The target is an adhesin-like protein from Methanobrevibacter, possibly a single domain of it.

Target sequence: MKYMDGSNFTAQTLDSQGKALANQTVSFNVNGVFYHRITNEDGIASLRIRLMAGEYIITSYWNNFQTGNTIKISP

Starting nanobody, numbered sequentially along the chain: QVQLQESGGGLVQAGGSLRLSCAASGRTSSILAMGWFRQAPGKEREFVAAILWHAPYTKYVDSVKGRFTISRDNSKNTVYLEMNSLKPEDTAVYYCGASVREEMRLGRQGDYDYWGQGTQVTVSS

In silico complex, binder last:
């Protein structure tokens, strides 16, 4: 769920057997700014940021994986 | 504290290749990204290439795309710049930088916290 104030982006890191990996560095790219976050015991890294109105592509990177989402923040 | 030591510079003819290395020591577990910048005489330091330390994401300045490759070996705390099809315009001192910032832009010199001493690359015509 995404909000203009307090947008929260998550990524989960899993090993090849689907087990959560703690203490992994995930890098979130938000329109060219990288935010680095560490996964918790559930393998979840979270980024909470405030974004001005606009359209953003948010990509998370870890190891050889990446995921991308386009979000829009309404005025 | 992180210390960076570049190596691999030298004199090469246009069209030639060089491989730069930058070895990190000290508190290397804090490194989140590494990059290469260069400075020609009378010019400002400019971005060349950067890599995330924990993912294979790379960024290059347009003028080197397809000719330069940045890579890393985390077990050796080392980043590399393979430079192919070198041109006289590539002549510069090449600096390795490391960022420990939780928020940063890969191409932004001011977001790098540690720097090596530089290694000279000279490309003759």
């Amino acid at each position: 769920m995404k909000y203009m104030d307090g947008s929260n982006f998550t990524a989960q890191t899993l090993d090849s057997q689907g087990k959560a990996l703690a203490n992994q560095t995930v890098s979130f790219n938000v329109n060219g700014v990288f935010y680095h976050r560490i996964t918790n015991e559930d393998g979840i890294a979270s980024l909470r940021i405030r974004l001005m109105a606009g359209e953003y592509i948010i990509t998370s990177y870890w190891n050889n994986f990446q995921t991308g989402n386009t979000i829009k923040i309404s005025p | 504290q992180v210390q960076l030591q570049e190596s691999g510079g030298g004199l090469v003819q246009a069209g030639g290749s060089l491989r730069l290395s930058c070895a990190a020591s000290g508190r290397t577990s804090s490194i989140l990204a590494m990059g290469w910048f260069r400075q020609a005489p009378g010019k400002e330091r400019e971005f060349v290439a950067a890599i995330l330390w924990h993912a294979p994401y790379t960024k290059y300045v347009d003028s080197v795309k397809g000719r330069f490759t940045i890579s890393r070996d985390n077990s050796k705390n080392t980043v590399y710049l393979e430079m192919n099809s070198l041109k006289p315009e590539d002549t510069a001192v090449y600096y390795c930088g490391a960022s420990v910032r939780e928020e940063m832009r890969l191409g932004r010199q001011g977001d790098y916290d540690y720097w090596g001493q530089g290694t000279q690359v000279t490309v003759s015509s």

All structures and outcomes here come from computational prediction, and none is measured.

## Variant 1: E102L and L106Y

Carrying E102L and L106Y, the complex is predicted to be less stable than with the template, the best design so far, which for now is the starting nanobody. Both positions lie in the binder's CDR3. Glu102 forms a backbone-to-backbone hydrogen bond with target His36, and Leu106 rests against target Phe34. The variant has no reliable pose, so the cause is unclear, and both swaps are dropped.

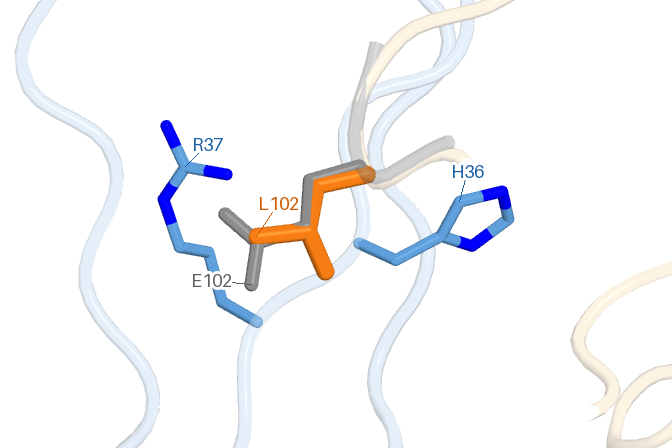
E102L near target His36 and Arg37, with the old side chain gray, the new one orange and target residues blue. Here and below, any dashes link polar atoms that lie close in one sampled model; the description keeps to bonds found in a majority of the models.

## Variant 2: L52V and Y57M

The predicted consequence of L52V and Y57M is a large loss in complex formation. In the template, CDR2 residues Leu52 and Tyr57 both lie against target Phe34 and Tyr61. Valine is shorter than leucine and methionine lacks a ring, so the pair may cover this aromatic patch poorly, though the variant's placement is too uncertain to tell. The template stays.

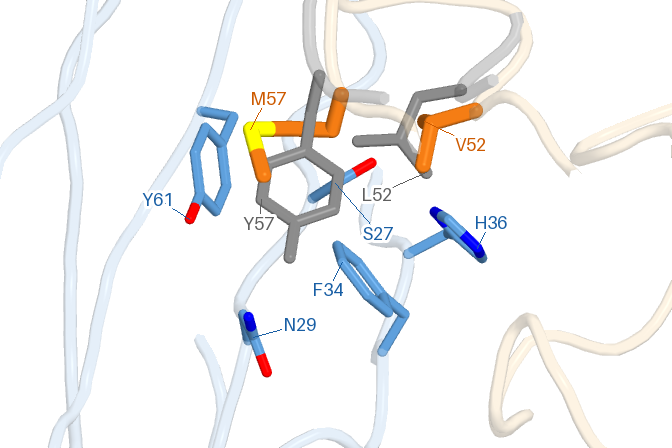
L52V and Y57M with target Ser27, Asn29, Phe34, His36 and Tyr61.

## Variant 3: L32W and L106F

The binder bearing L32W and L106F is expected to stick to the target less well than the template. Leu32, in CDR1, touches target His36, while Leu106 meets target Phe34. Both swaps put rigid rings in place of smaller side chains. Crowding is possible, but no dependable pose emerges to show it, and neither swap is kept.

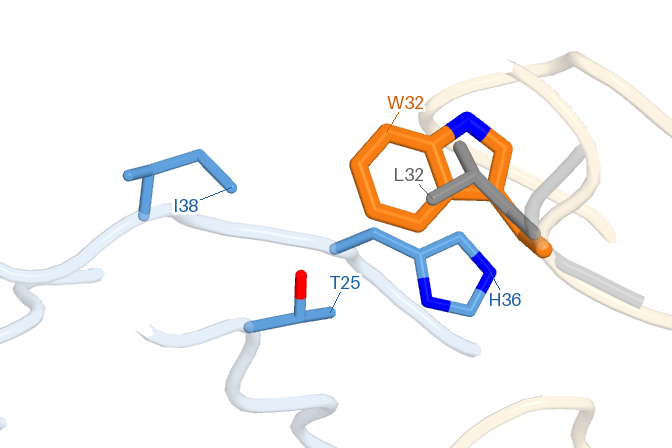
L32W beside target Thr25, His36 and Ile38.

## Variant 4: M104L and R105S

The variant with M104L and R105S is a much weaker predicted binder and is discarded. In the template's CDR3, Met104 hydrogen-bonds to target Phe34, backbone to backbone, and Arg105 leans on target Val33. Serine cannot supply arginine's long aliphatic stem, and leucine's branch might disturb the backbone pairing. Without a trustworthy pose, both ideas remain conjecture.

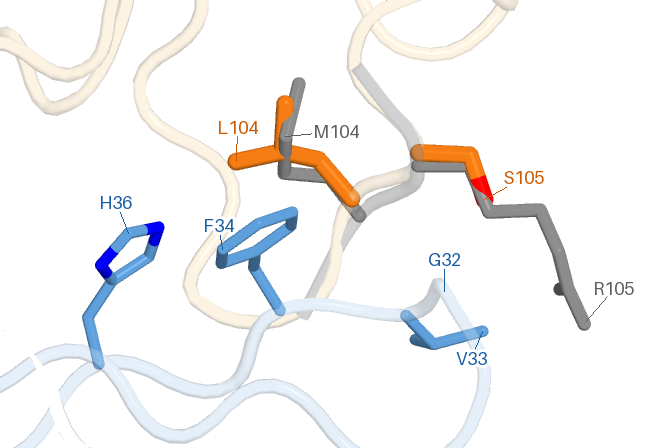
M104L and R105S with target Gly32, Val33, Phe34 and His36.

## Variant 5: L32F and L52F

With L32F and L52F, the binder ends up binding far worse in the prediction. Rings now replace the leucine on target His36 and the leucine on target Phe34 and Tyr61. An aromatic surface need not welcome another aromatic group, since there must also be room for it. The variant cannot be placed with confidence, and the template is unchanged.

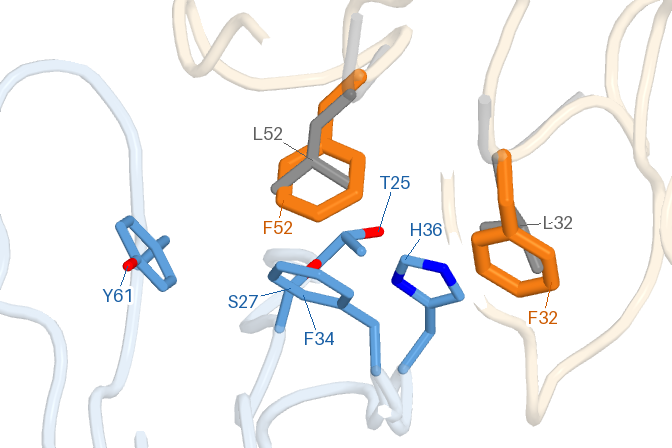
L32F and L52F among target Thr25, Ser27, Phe34, His36 and Tyr61.

## Variant 6: L32F and E103M

After L32F and E103M, the binder shows a predicted gain in affinity. Phe32 keeps the contact with target His36 and also reaches Thr25. In CDR3, Met103 touches target Val33 as well as Tyr35, where Glu103 met only Tyr35. Broader packing may explain the gain, though the credit cannot be divided. This becomes the template, and its tolerance of Phe32 casts suspicion on L52F in variant 5.

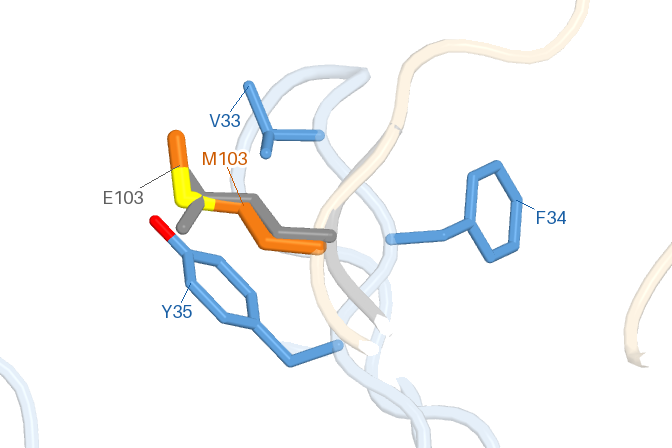
E103M next to target Val33, Phe34 and Tyr35.

## Variant 7: P56A and M103E

Carrying P56A and M103E, the modelled complex appears more stable than the template's. In CDR2, Ala56 still touches target Asn64 and adds a backbone hydrogen bond with Asn63. Proline lacks an amide hydrogen and restricts the backbone, so removing it plausibly allows this bond. The restored Glu103 touches target Val33 and Tyr35 just as methionine did, so those contacts do not require methionine. The new template differs from the start by L32F and P56A.

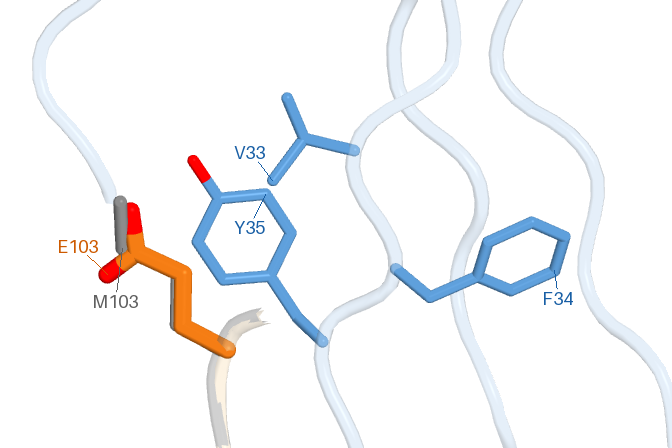
M103E alongside target Val33, Phe34 and Tyr35.

## Variant 8: S29L and F32M

S29L and F32M make no clear difference to predicted complex formation. CDR1 position 29 has no persistent contact with the target as either serine or leucine. Met32 holds on to target His36 but gives up Thr25, which suggests that a flexible hydrophobic side chain can stand in for the ring. The template retains Ser29 and Phe32.

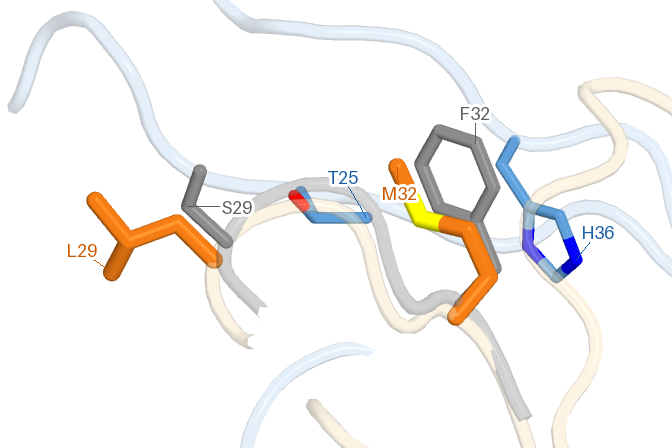
S29L and F32M with target Thr25 and His36.

## Variant 9: F32L and L52Y

The binder bearing F32L and L52Y is predicted to stick far less well and is set aside. In the current template, Phe32 covers target Thr25 and His36, and Leu52 sits against target Ser27, Phe34 and Tyr61. The variant has no credible pose. Since the starting design docks with Leu32, the bulky Tyr52 is the likelier source of trouble.

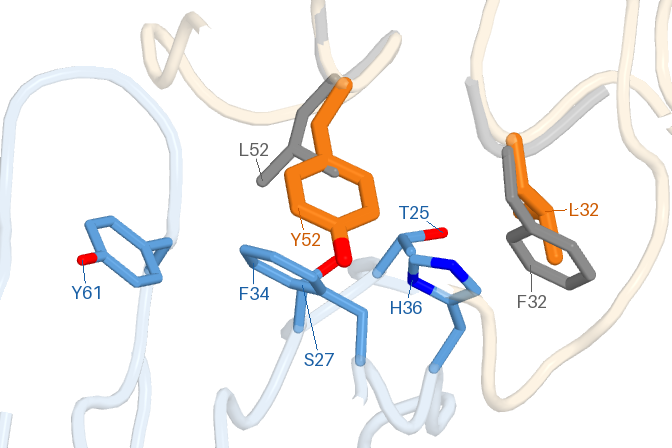
F32L and L52Y, laid onto the earlier design's pose, with target Thr25, Ser27, Phe34, His36 and Tyr61.

## Variant 10: L52Y and L106M

Combining L52Y with L106M gives a much weaker predicted binder, so the template stands. Both original leucines touch target Phe34, one from CDR2 and one from CDR3, and no firm pose shows what their replacements do. Tyr52 has now fared badly with different partners, consistent with limited room beside target Ser27, Phe34 and Tyr61.

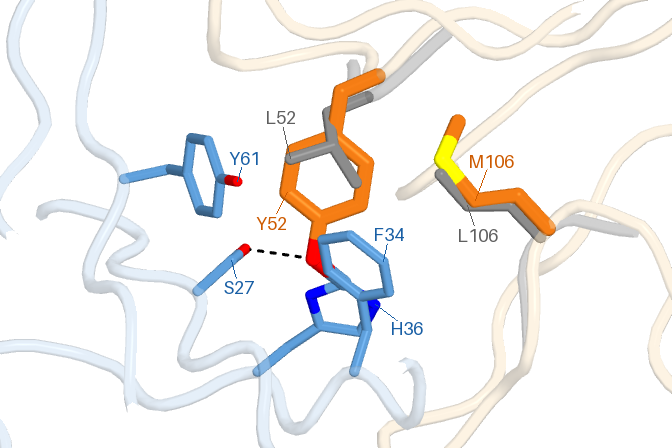
L52Y and L106M with target Ser27, Phe34, His36 and Tyr61.

## Variant 11: L52I and E103W

As for L52I and E103W, predicted binding ends up far worse. Ile52 keeps target Phe34 but loses Ser27 and Tyr61, while Trp103 touches target Val33 and Tyr35 as glutamate did. Binder Glu102 gains packing and a salt bridge with target Arg37, which does not rescue the variant. Isoleucine is leucine's size but branches nearer the backbone, so shape may matter at 52. Neither swap is retained.

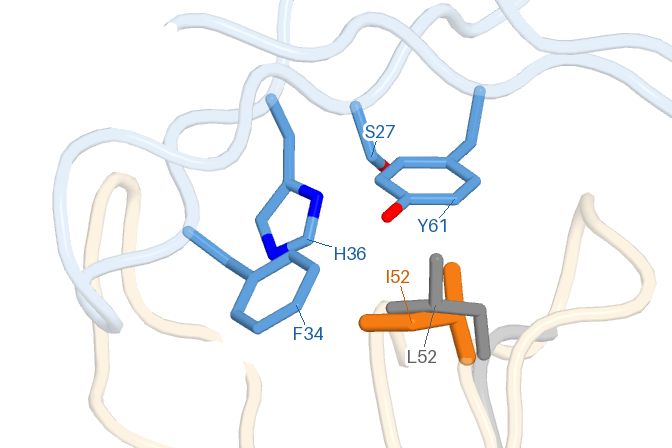
L52I facing target Ser27, Phe34, His36 and Tyr61.

## Variant 12: A55Y and Y57W

After A55Y and Y57W, the binder is expected to lose much affinity. The template's small Ala55, in CDR2, nestles against target Tyr61 and Trp62, and Tyr57 spans target Phe34 and Tyr61. Enlarging both may overfill this region, although the pose is too uncertain to locate a clash. The template is kept.

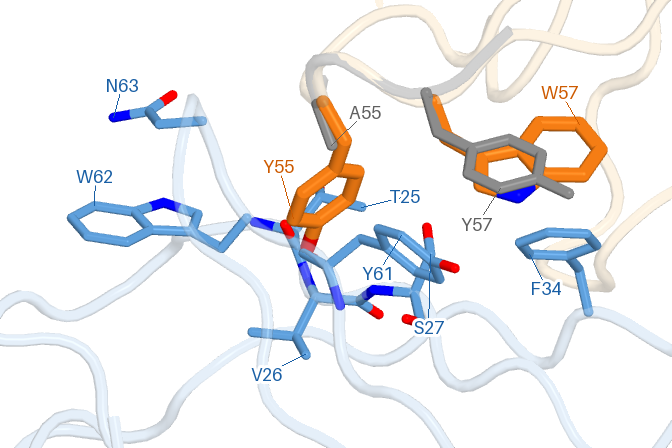
A55Y and Y57W, laid onto the earlier design's pose, with target Thr25, Val26, Ser27, Phe34, Tyr61, Trp62 and Asn63.

## Variant 13: A55S and Y57I

Carrying A55S and Y57I, the computed complex appears far less stable. Ser55 keeps target Trp62 but loses Tyr61, and Ile57 keeps target Tyr61 but loses Phe34. Binder Leu52, though unchanged, also parts from Tyr61. A more polar residue at 55 and the missing ring at 57 together seem to loosen CDR2's fit to the aromatic patch. Both are dropped.

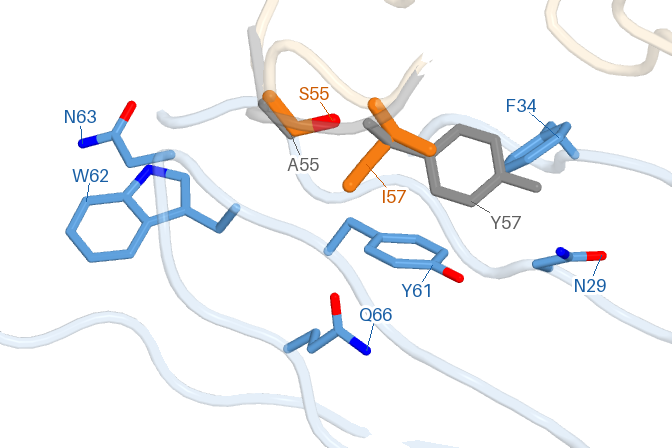
A55S and Y57I with target Asn29, Phe34, Tyr61, Trp62, Asn63 and Gln66.

## Variant 14: L52P and R105K

L52P and R105K bring a large predicted loss in complex formation and are not adopted. Lys105 preserves arginine's charge and its contact with target Val33. Pro52, however, reaches only target Phe34, giving up Ser27 and Tyr61, and binder Ala55 loses target Trp62. The lost contacts cluster in CDR2, suggesting that the short, rigid proline unsettles that loop.

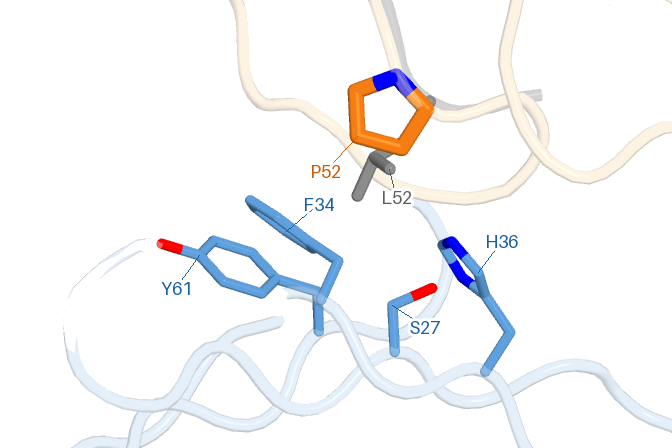
L52P near target Ser27, Phe34, His36 and Tyr61.

## Variant 15: L52I and A55R

The binder bearing L52I and A55R is predicted to stick far less well than the template, which remains in place. No convincing pose is found. Ile52 already showed reduced reach in variant 11, and arginine brings a long, charged side chain to where alanine meets target Tyr61 and Trp62. Either swap could contribute.

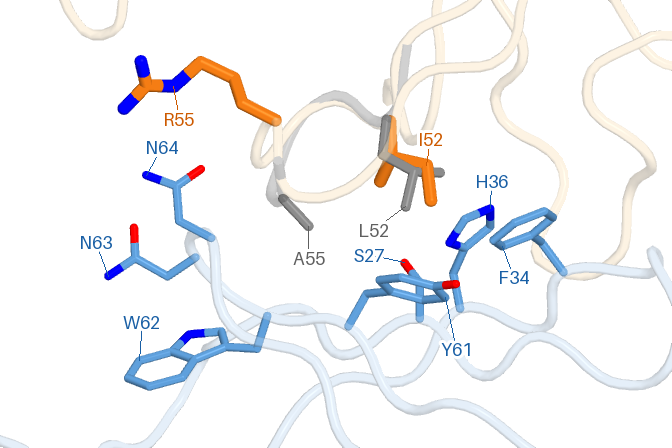
L52I and A55R with target Ser27, Phe34, His36, Tyr61, Trp62, Asn63 and Asn64.

## Variant 16: E102S and E103T

The variant with E102S and E103T is predicted to be about as effective a binder as the template. Ser102 preserves the backbone hydrogen bond with target His36, and the shorter Thr103 keeps target Tyr35 while losing Val33. Neither negative charge therefore seems essential. With no clear gain, the template keeps both glutamates.

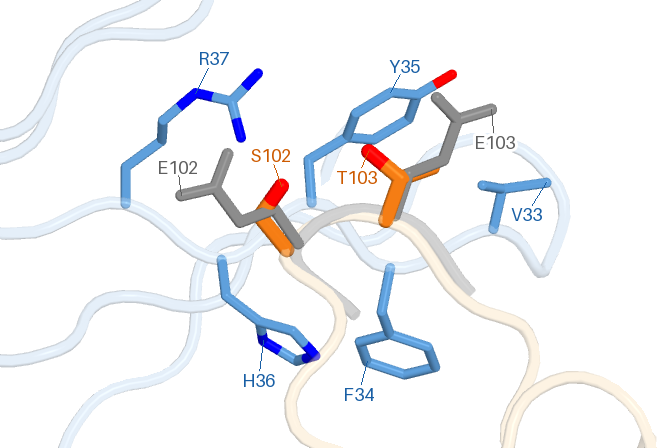
E102S and E103T along target Val33, Phe34, Tyr35, His36 and Arg37.

## Variant 17: A56D and E102F

With A56D and E102F, the binder ends up binding better in the prediction. Asp56 retains the backbone bond with target Asn63 and the contact with Asn64, and Phe102 retains the backbone bond with target His36. Aspartate often suits turns and phenylalanine favors extended backbones, but the unchanged contacts neither explain the gain nor assign it to one swap. Both enter the template.

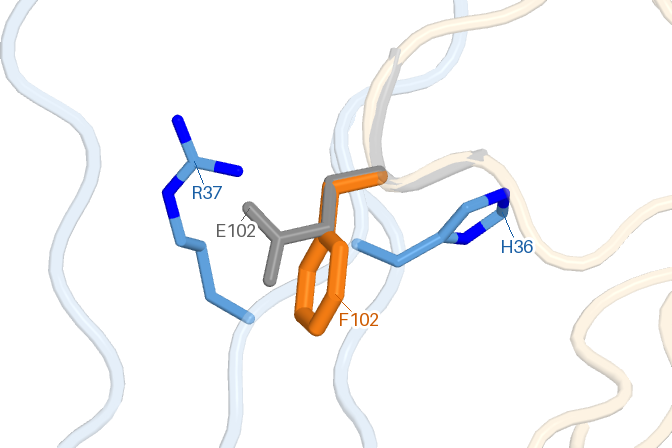
E102F beside target His36 and Arg37.

## Variant 18: F32T and F102Q

After F32T and F102Q, the binder shows a predicted loss in affinity, and the template stays. Thr32 touches target His36 but not Thr25, while Gln102 maintains the backbone bond with His36. Met32 also lost Thr25 without an evident penalty, so that contact alone is an unlikely explanation. Threonine's smaller, more polar side chain, the loss of the ring at 102, or both may be responsible.

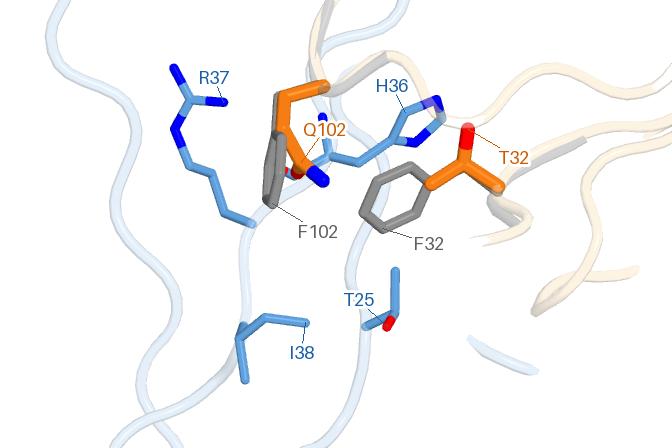
F32T and F102Q with target Thr25, His36, Arg37 and Ile38.

## The resulting design

Variant 17 is the best design overall. It differs from the start by L32F, P56D and E102F and is predicted to bind far better, with moderate confidence in the modelled interface.

Final sequence: QVQLQESGGGLVQAGGSLRLSCAASGRTSSIFAMGWFRQAPGKEREFVAAILWHADYTKYVDSVKGRFTISRDNSKNTVYLEMNSLKPEDTAVYYCGASVRFEMRLGRQGDYDYWGQGTQVTVSS

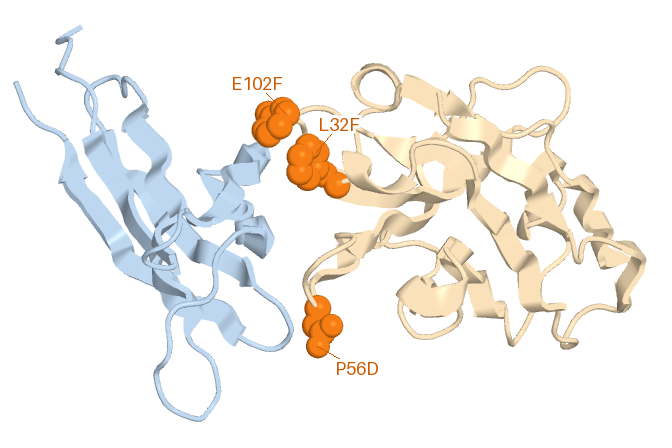
The whole final complex, with the target pale blue, the binder pale orange and side chains that differ from the start as orange spheres.

## What this target wants

The predictions favor a close CDR2 fit to the target's aromatic Phe34, Tyr61 and Trp62. On the binder, that means leucine at 52, a small nonpolar alanine at 55 and tyrosine at 57. Every variant altering these positions fares far worse, although each carries two swaps. Binder His54, never varied, touches target Thr25 and bonds to the backbone of Asn63. At binder position 56, alanine or aspartate allows a further backbone bond to Asn63 that proline does not make.

In CDR3, the predictions favor preserving the backbone bonds from binder positions 102 and 104 to the target strand at His36 and Phe34. Positions 102 and 103 accept varied side chains, with phenylalanine and glutamate in the best design. Met104, Arg105 and Leu106 are best retained on the limited evidence available. In CDR1, position 32 suits a sizeable hydrophobic residue against target His36, such as phenylalanine or methionine.

The changes to avoid are rings, shorter side chains or branching near the backbone at binder position 52, bulk or polarity at 55, and replacement of Tyr57. In these models, a salt bridge to target Arg37 does not make up for a poorer fit on the aromatic patch.